# Mutating a minibinder against a Lentilactobacillus amidase-domain protein

The starting design is a 63-residue minibinder that lays two helices, joined by an acidic loop, against a putative amidase domain-containing protein from Lentilactobacillus. All structures here are computer models, and their effects on binding are calculated rather than measured.

Target sequence: MDKNQRREVQYERKHYKHYDKKYPNFSGTFARGDCTNWASQDRLHAAGGMTSRDKHARKHFGSGNRISTKHSKWYCRHAKSTLFGLRKHWNYSTSWTTVKGFYKYWAGTKHRPHFVTSSFRRVMAHVRVGDVIQLHSKKDGWHHTVTVSKVAKHMVYYTSHNKNRLFAPLTKIKSLTGLAKTNKIRVIEMGI

Starting binder: NIIKDILKIIRKYFQSRHDAIIRKIDDSDDDDDDSGATEDKNESEIQFNQDMVNITDELLILA

A model of the two together, with the target as the first chain:
């Protein structure tokens, strides 16, 4: 694993269930929960985080003083107070927080290689640590985002929020929900 | 406290509207979303609902 892949795995060990206070917690929201917010945090901290002097760490992390639905932006930042400064508030792009937005930013705007398949075998043969996997079901459409944490000889392992998992075997996704819930998988090659 | 209960209802209303707009955009089949004034209108509505959540959240602290 290279330096950025090691940083990502270290961040995953620390925050897969003890959520990073620098970011909001979207668990229980109607916008697909926290899974994509997590994948975005994981990707940013693979590049050295917001405080890193690594030029690659800051290359993709945008800025904004409001909420954005534009697929050209990718950020989640602490907002200034709207009234008395009594609570933390957040400005973010939907590309940071939503399954579709993340895909549109990384695969579309940033032109990262990607593919769709129904084959877990093809996914396991292709992915690298730091790549992102998204799940489709007939009921929910594209509804879940996870990150690849380890590639072993016979198994790929992922980390996620909602559910909170660290180094879970990729086959656990197939078996979690019973019969045929996941019918398509999208791989985004993040290029750590 | 009746004021706190009312503020909780108001906050929940705006939080629900915020989330519903984002979910509707996320569920849309249209894939070319960078093109226009429709995105700006959606962003303004999302931002308004988020601002109302934030304001009611702070008012709850003061009540």
């Amino acid at each position: 694993m290279d330096k950025n892949q090691r940083r990502e795995v270290q961040y995953e060990r620390k925050h897969y269930k003890h959520y990073d206070k620098k970011y909001p917690n979207f668990s229980g929201t109607f916008a697909r929960g926290d899974c994509t917010n997590w994948a975005s945090q994981d990707r940013l901290h693979a590049a050295g985080g917001m405080t890193s002097r690594d030029k690659h760490a800051r290359k993709h992390f945008g800025s904004g003083n409001r909420i954005s639905t534009k697929h050209s932006k990718w950020y989640c930042r602490h907002a200034k107070s709207t009234l008395f400064g009594l609570r933390k508030h957040w400005n973010y792009s939907t590309s940071w927080t939503t399954v579709k937005g993340f895909y549109k930013y990384w695969a579309g705007t940033k032109h990262r290689p990607h593919f769709v398949t129904s084959s877990f075998r093809r996914v396991m043969a292709h992915v690298r640590v730091g790549d992102v996997i998204q799940l489709h079901s007939k009921k929910d459409g594209w509804h879940h985002t996870v990150t690849v944490s380890k590639v072993a000889k016979h198994m790929v392992y992922y980390t996620s929020h909602n559910k909170n998992r660290l180094f879970a075997p990729l086959t656990k996704i197939k078996s979690l929900t019973g019969l045929a819930k996941t019918n398509k998988i999208r791989v985004i090659e993040m290029g750590i | 406290n009746i004021i706190k209960d009312i503020l909780k209802i108001i906050r929940k209303y705006f939080q629900s509207r915020h989330d519903a707009i984002i979910r509707k955009i996320d569920d849309s089949d249209d894939d070319d979303d960078d093109s226009g004034a429709t995105e700006d209108k959606n962003e303004s509505e999302i931002q308004f609902n988020q601002d109302m959540v934030n304001i009611t959240d702070e008012l709850l602290i003061l009540a």

The binder's first helix meets target Phe30, Arg32, Tyr92 and Thr98, and its loop reaches target Lys100 and Lys104. The second helix runs past target Ile67 to Lys70 and ends against target Leu83 to His89. Each round mutates the best binder so far, the working design, and is compared with it.

## Round 1: His18Val

Binder His18, in the first helix, hydrogen-bonds to target Tyr92. With valine, the predicted effect is positive, and this becomes the working design. Val18 only grazes target Phe30 and Tyr92, but binder Asp19 gains contact with target Thr29 and a hydrogen bond to the Phe30 backbone. The smaller side chain may let the helix settle more comfortably.

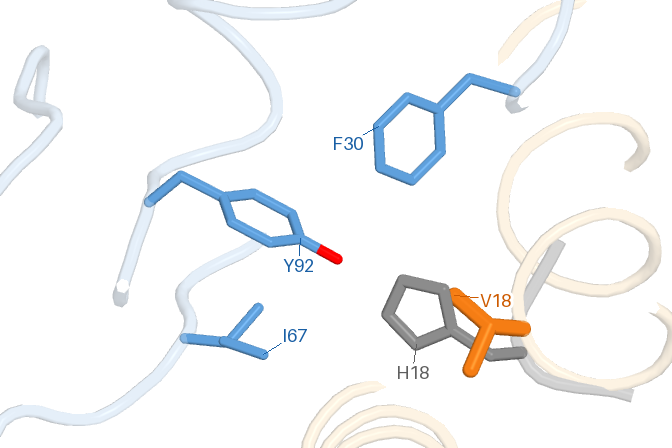
His18Val near target Phe30, Ile67 and Tyr92, with the old side chain gray, the new one orange and target residues blue. Only one of the repeated predictions is pictured each time, with dashes for its possible hydrogen bonds; the discussion ignores those that don't recur across predictions.

## Round 2: Gln47Asn

In the second helix, binder Gln47 rests on target Arg66 and Ile67 and hydrogen-bonds to the Ile67 backbone. Shortening it is predicted to be neutral and is not adopted. Asparagine preserves these contacts, so either amide seems to serve.

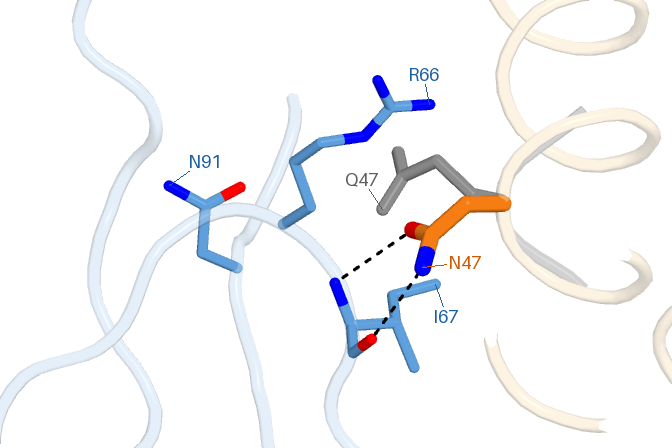
Gln47Asn with target Arg66, Ile67 and Asn91.

## Round 3: Glu43His

Binder Glu43 hydrogen-bonds to target Ser68 and Thr69 and forms a salt bridge with Lys70. Histidine ranks far worse. It touches target Arg66 and Ile67 instead, abandoning a polar network that probably depends on the carboxylate.

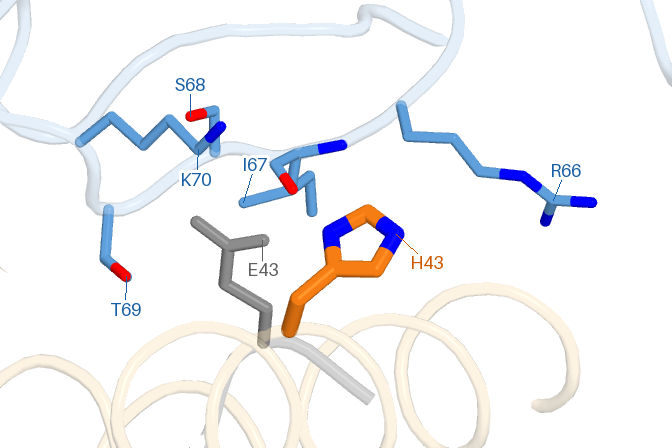
Glu43His beside target Arg66 through Lys70.

## Round 4: Glu58Ser

Late in the second helix, binder Glu58 hydrogen-bonds to target Thr82, His89 and the backbone from Phe84 to Leu86. The calculation strongly disfavors serine, which makes no lasting target contact. It is probably too short, and it lacks the charge that suits a loop's backbone NH groups.

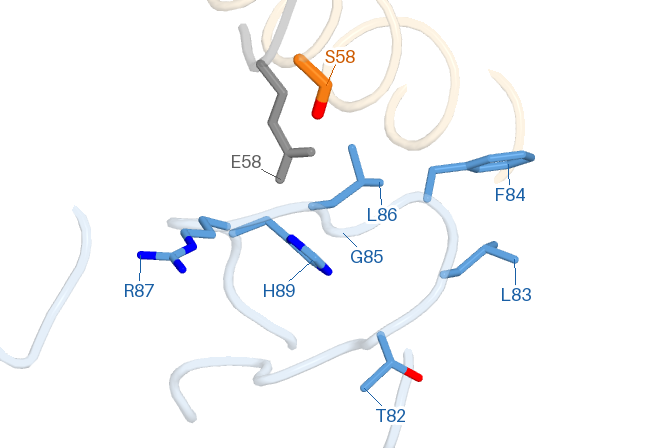
Glu58Ser beside target Thr82 through Arg87 and His89.

## Round 5: Ile25Asn + Ser28Leu + Gln50Ile + Glu58Val

Binder Ile25 and Ser28 hydrogen-bond to target Lys100, Gln50 touches target Ile67 and Tyr92, and Glu58 holds the loop around target Phe84. The set is computed to be highly unfavorable. No reliable bound arrangement emerges, so contacts cannot explain the result, though round 4 makes the loss of Glu58 a suspect.

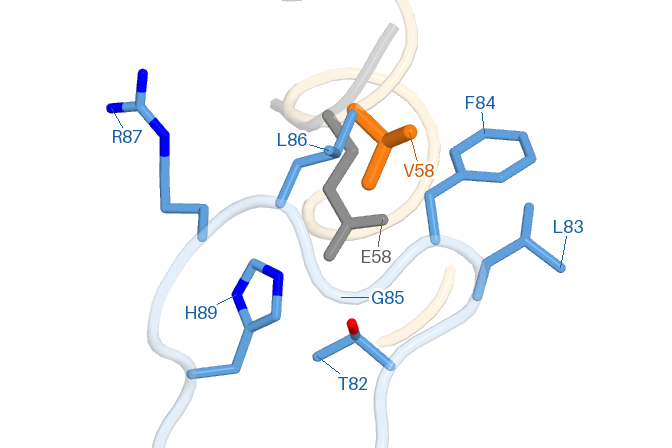
Glu58Val, laid onto the earlier pose, with target Thr82 through Arg87 and His89.

## Round 6: Asp26Ala + Asp34Asn + Glu39Asp + Asn54Gly

Binder Asp26 hydrogen-bonds to target Thr98 and the Lys100 backbone, while Asp34 brushes target His71. Binder Glu39 and Asn54 hydrogen-bond to the target's Lys70 backbone and His89, respectively. The predicted effect is strongly negative. The binder shifts, and these hydrogen bonds disappear, although Ala26 still touches target Thr98. Glycine may also weaken the helix, but no single cause can be separated out.

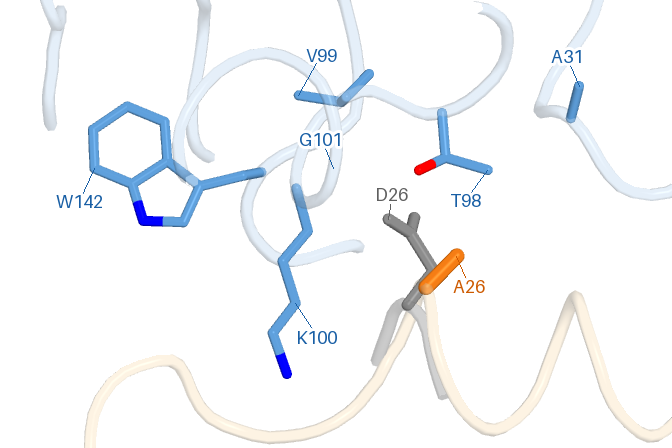
Asp26Ala with target Ala31, Thr98 through Gly101 and Trp142.

## Round 7: Val18His + Glu39Met + Asn49Tyr + Thr56Ile

Binder Val18 lightly touches target Phe30 and Tyr92, Glu39 lies against target Lys70, and Asn49 and Thr56 have no stable contacts. This variant ranks worse. His18 recovers its bond to target Tyr92, Met39 moves to target Thr69, and the other two remain unengaged. Undoing round 1 may account for the decline.

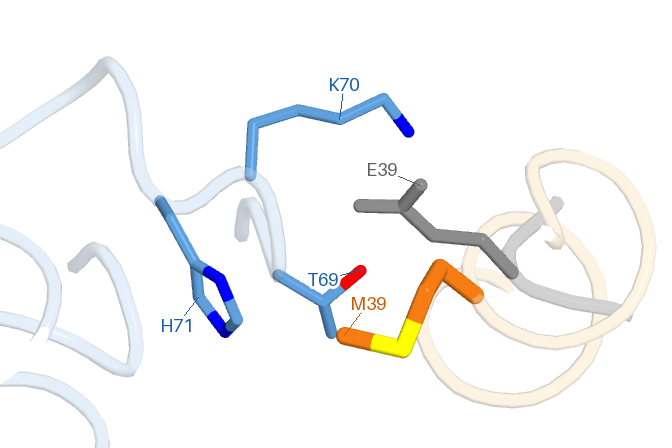
Glu39Met with target Thr69, Lys70 and His71.

## Round 8: Glu39Gln + Ile46Val + Gln47Asn + Glu58Asp

Binder Glu39 contacts target Lys70, Ile46 and Gln47 lie on target Ile67, and Glu58 bonds to the loop around target Phe84. Together the mutations are predicted to be beneficial, and all four enter the working design.

Gln39 now hydrogen-bonds to the target His71 backbone, while Val46 and Asn47 stay on target Ile67. Asp58 sits against target Phe84 and Leu86 and bonds to the Arg87 backbone, suggesting that a shorter carboxylate can still serve where serine could not. Binder Asp30 also gains contacts with target Tyr103 and Lys104. The credit belongs to the set as a whole.

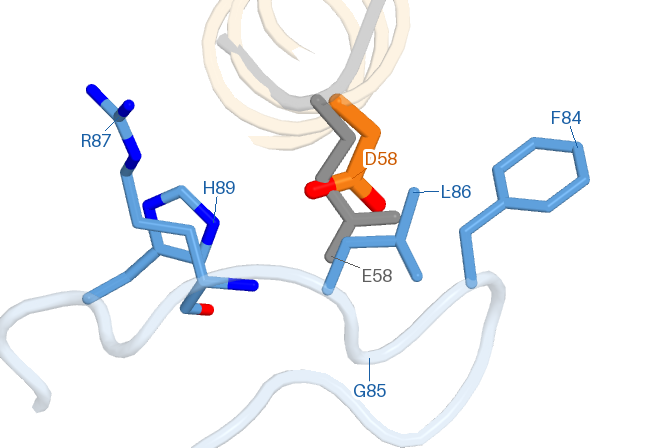
Glu58Asp, with the old binder laid onto the new pose, beside target Phe84 through Arg87 and His89.

## Round 9: Ser44Ala

Binder Ser44, in the second helix, has no consistent target contact. Alanine ranks about the same and is not retained. It makes no contact either, as expected away from the interface.

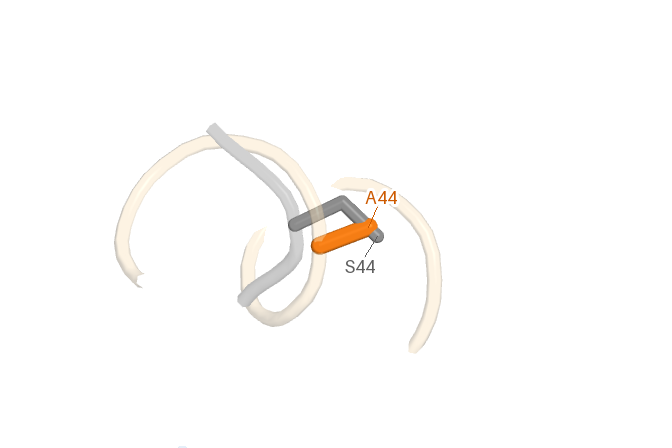
Ser44Ala, with no target residue close enough to draw.

## Round 10: Asp27Arg + Asp29Tyr + Asp40Glu + Asn47Asp

Binder Asp27 and Asp40 form salt bridges with target Arg32 and Lys70, respectively. Asp29 bonds through its backbone to target Lys100, and Asn47 lies on target Arg66 and Ile67. The combination is predicted to be strongly deleterious. Tyr29 gains packing on target Lys100, Gly101 and Lys104, but both salt bridges vanish and Asp47 no longer packs on target Ile67. Arg27 may also be repelled by this basic surface.

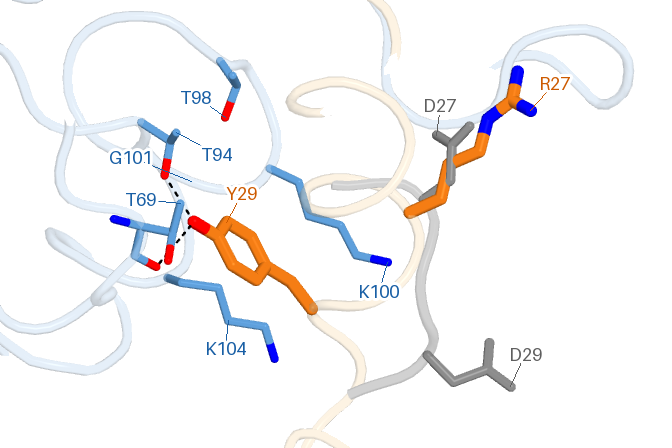
Asp29Tyr and Asp27Arg, with the old binder laid onto the new pose, near target Thr69, Thr94, Thr98, Lys100, Gly101 and Lys104.

## Round 11: Asp51Arg

Binder Asp51 pairs with target Arg66. Reversing its charge is computed to be neutral, and the working design stands. Arg51 loses the salt bridge and just reaches target Thr82, suggesting that the pair contributes little.

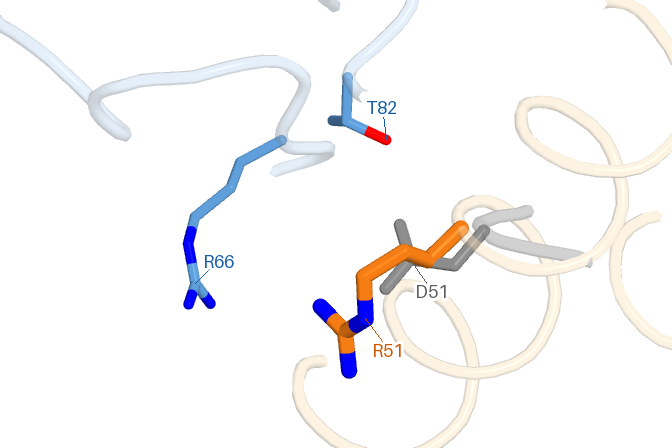
Asp51Arg with target Arg66 and Thr82.

## Round 12: Asn47Asp

Binder Asn47 packs against target Arg66 and Ile67 and bonds to the Ile67 backbone. Aspartate alone ranks far worse. It retains a backbone bond but trades packing on target Ile67 for Asn65. Since glutamine and asparagine both fit, the site probably prefers a neutral amide, which can donate hydrogen bonds and costs less to bury. This mutation could also explain much of round 10.

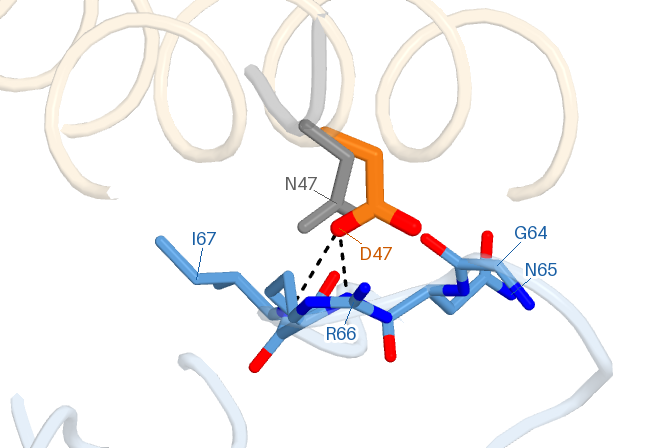
Asn47Asp beside target Gly64 through Ile67.

## Round 13: Asp26Leu

Binder Asp26 nestles against target Ala31 and Thr98 and hydrogen-bonds to the Val99 and Lys100 backbone. Leucine is heavily disfavored by the calculation. It keeps only the Thr98 contact, and binder Asp27 loses its salt bridge to target Arg32. Aspartate likely caps backbone NH groups at the start of a target helix, which a hydrocarbon cannot do.

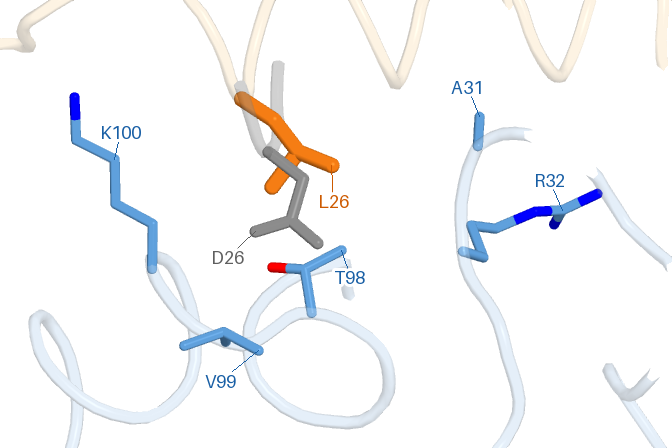
Asp26Leu with target Ala31, Arg32 and Thr98 through Lys100.

## Round 14: Asp29Leu + Asp30Lys + Glu43Ile + Ile55Val

Binder Asp29 contacts target Lys100, and Asp30 reaches target Tyr103, Lys104, Trp142 and Arg186. Binder Glu43 holds target Ser68 to Lys70, while Ile55 lies on target Leu83 and Phe84. Here the predicted effect is sharply negative. Leu29 still touches target Lys100, but Lys30 disengages, Val55 leaves its hydrophobic partners, and Ile43 merely rests on target Thr69. Losing Glu43 is a plausible cause, as in round 3.

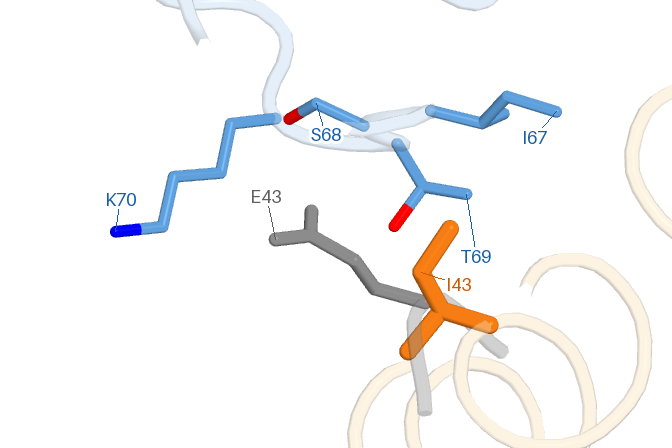
Glu43Ile beside target Ile67 through Lys70.

## Round 15: Asp27Ile + Asp29Ser + Asp30Asn + Asp40Leu

Binder Asp27, Asp30 and Asp40 pair with target Arg32, Arg186 and Lys70, respectively, and Asp29 contacts target Lys100. Replacing all four is predicted to be neutral, so the working design is unchanged. The new residues make almost no contact, though binder Asp31 gains a salt bridge to target Lys104. The original pairs may be too exposed to matter much, or the new one may compensate.

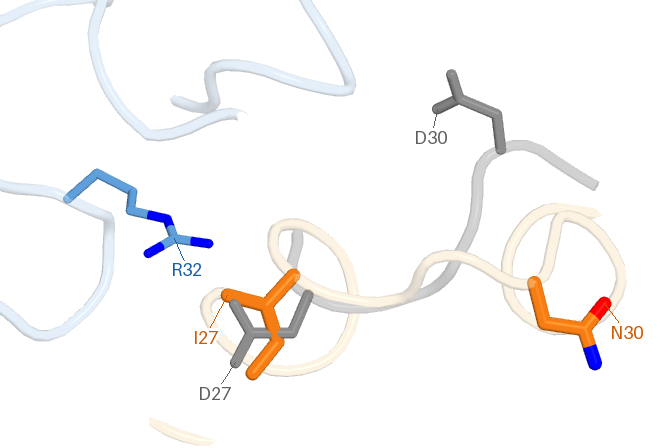
Asp30Asn and Asp27Ile, with the old binder laid onto the new pose, and target Arg32.

## Round 16: Asp26Tyr + Gln39His + Glu43Leu + Asn54Ser

Binder Asp26 bonds to the target Val99 and Lys100 backbone, Gln39 and Glu43 cover target Ser68 to His71, and Asn54 bonds to target His89. The result is computed to be unfavorable. The binder shifts: Tyr26 spreads across the target from Thr94 to Lys104, His39 and Ser54 bond to target Thr69 and Thr82, and Leu43 touches only target Ser68. These contacts may partly offset the loss of the two carboxylates.

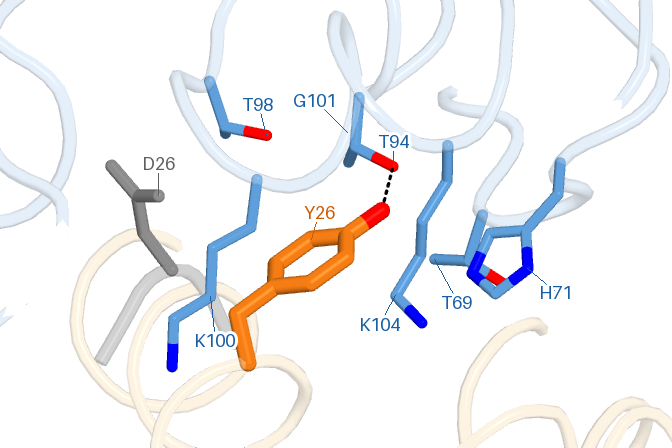
Asp26Tyr with target Thr69, His71, Thr94, Thr98, Lys100, Gly101 and Lys104.

## The final design

The best design comes from round 8 and carries His18Val + Glu39Gln + Ile46Val + Gln47Asn + Glu58Asp. It ranks far better than the start, and its interface is predicted with confidence.

Final binder: NIIKDILKIIRKYFQSRVDAIIRKIDDSDDDDDDSGATQDKNESEVNFNQDMVNITDDLLILA

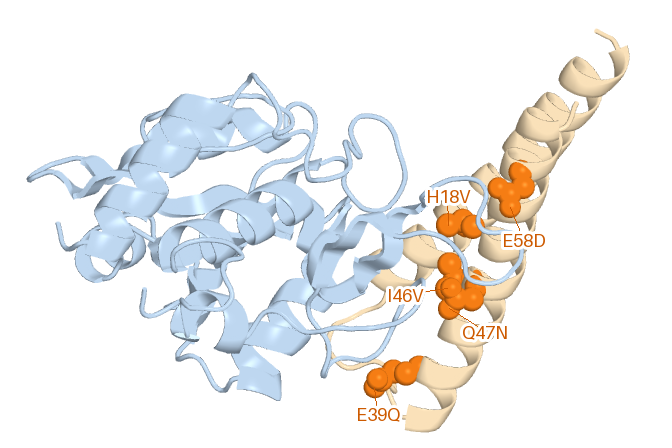
The final complex, with the target pale blue, the binder pale orange and side chains that differ from the start as orange spheres.

## What this target wants

The predictions favor carboxylates held in hydrogen-bond networks: binder Asp26 against the target Val99 and Lys100 backbone, Glu43 against target Ser68 to Lys70, and Asp or Glu at binder position 58 against target Phe84 to Arg87. They also favor a neutral amide at binder position 47 and valine over histidine at 18. Binder Ile22, Val46, Ile55, Ile61 and Leu62 supply hydrophobic packing, though their individual contributions are untested.

The calculations argue against removing the three anchoring carboxylates or placing aspartate at 47, even beside a target arginine. Binder positions 44 and 51 tolerate the changes tried, as do 27, 29, 30 and 40 when given neutral residues together. On this basic surface, a precisely placed acid appears to matter more than overall negative charge.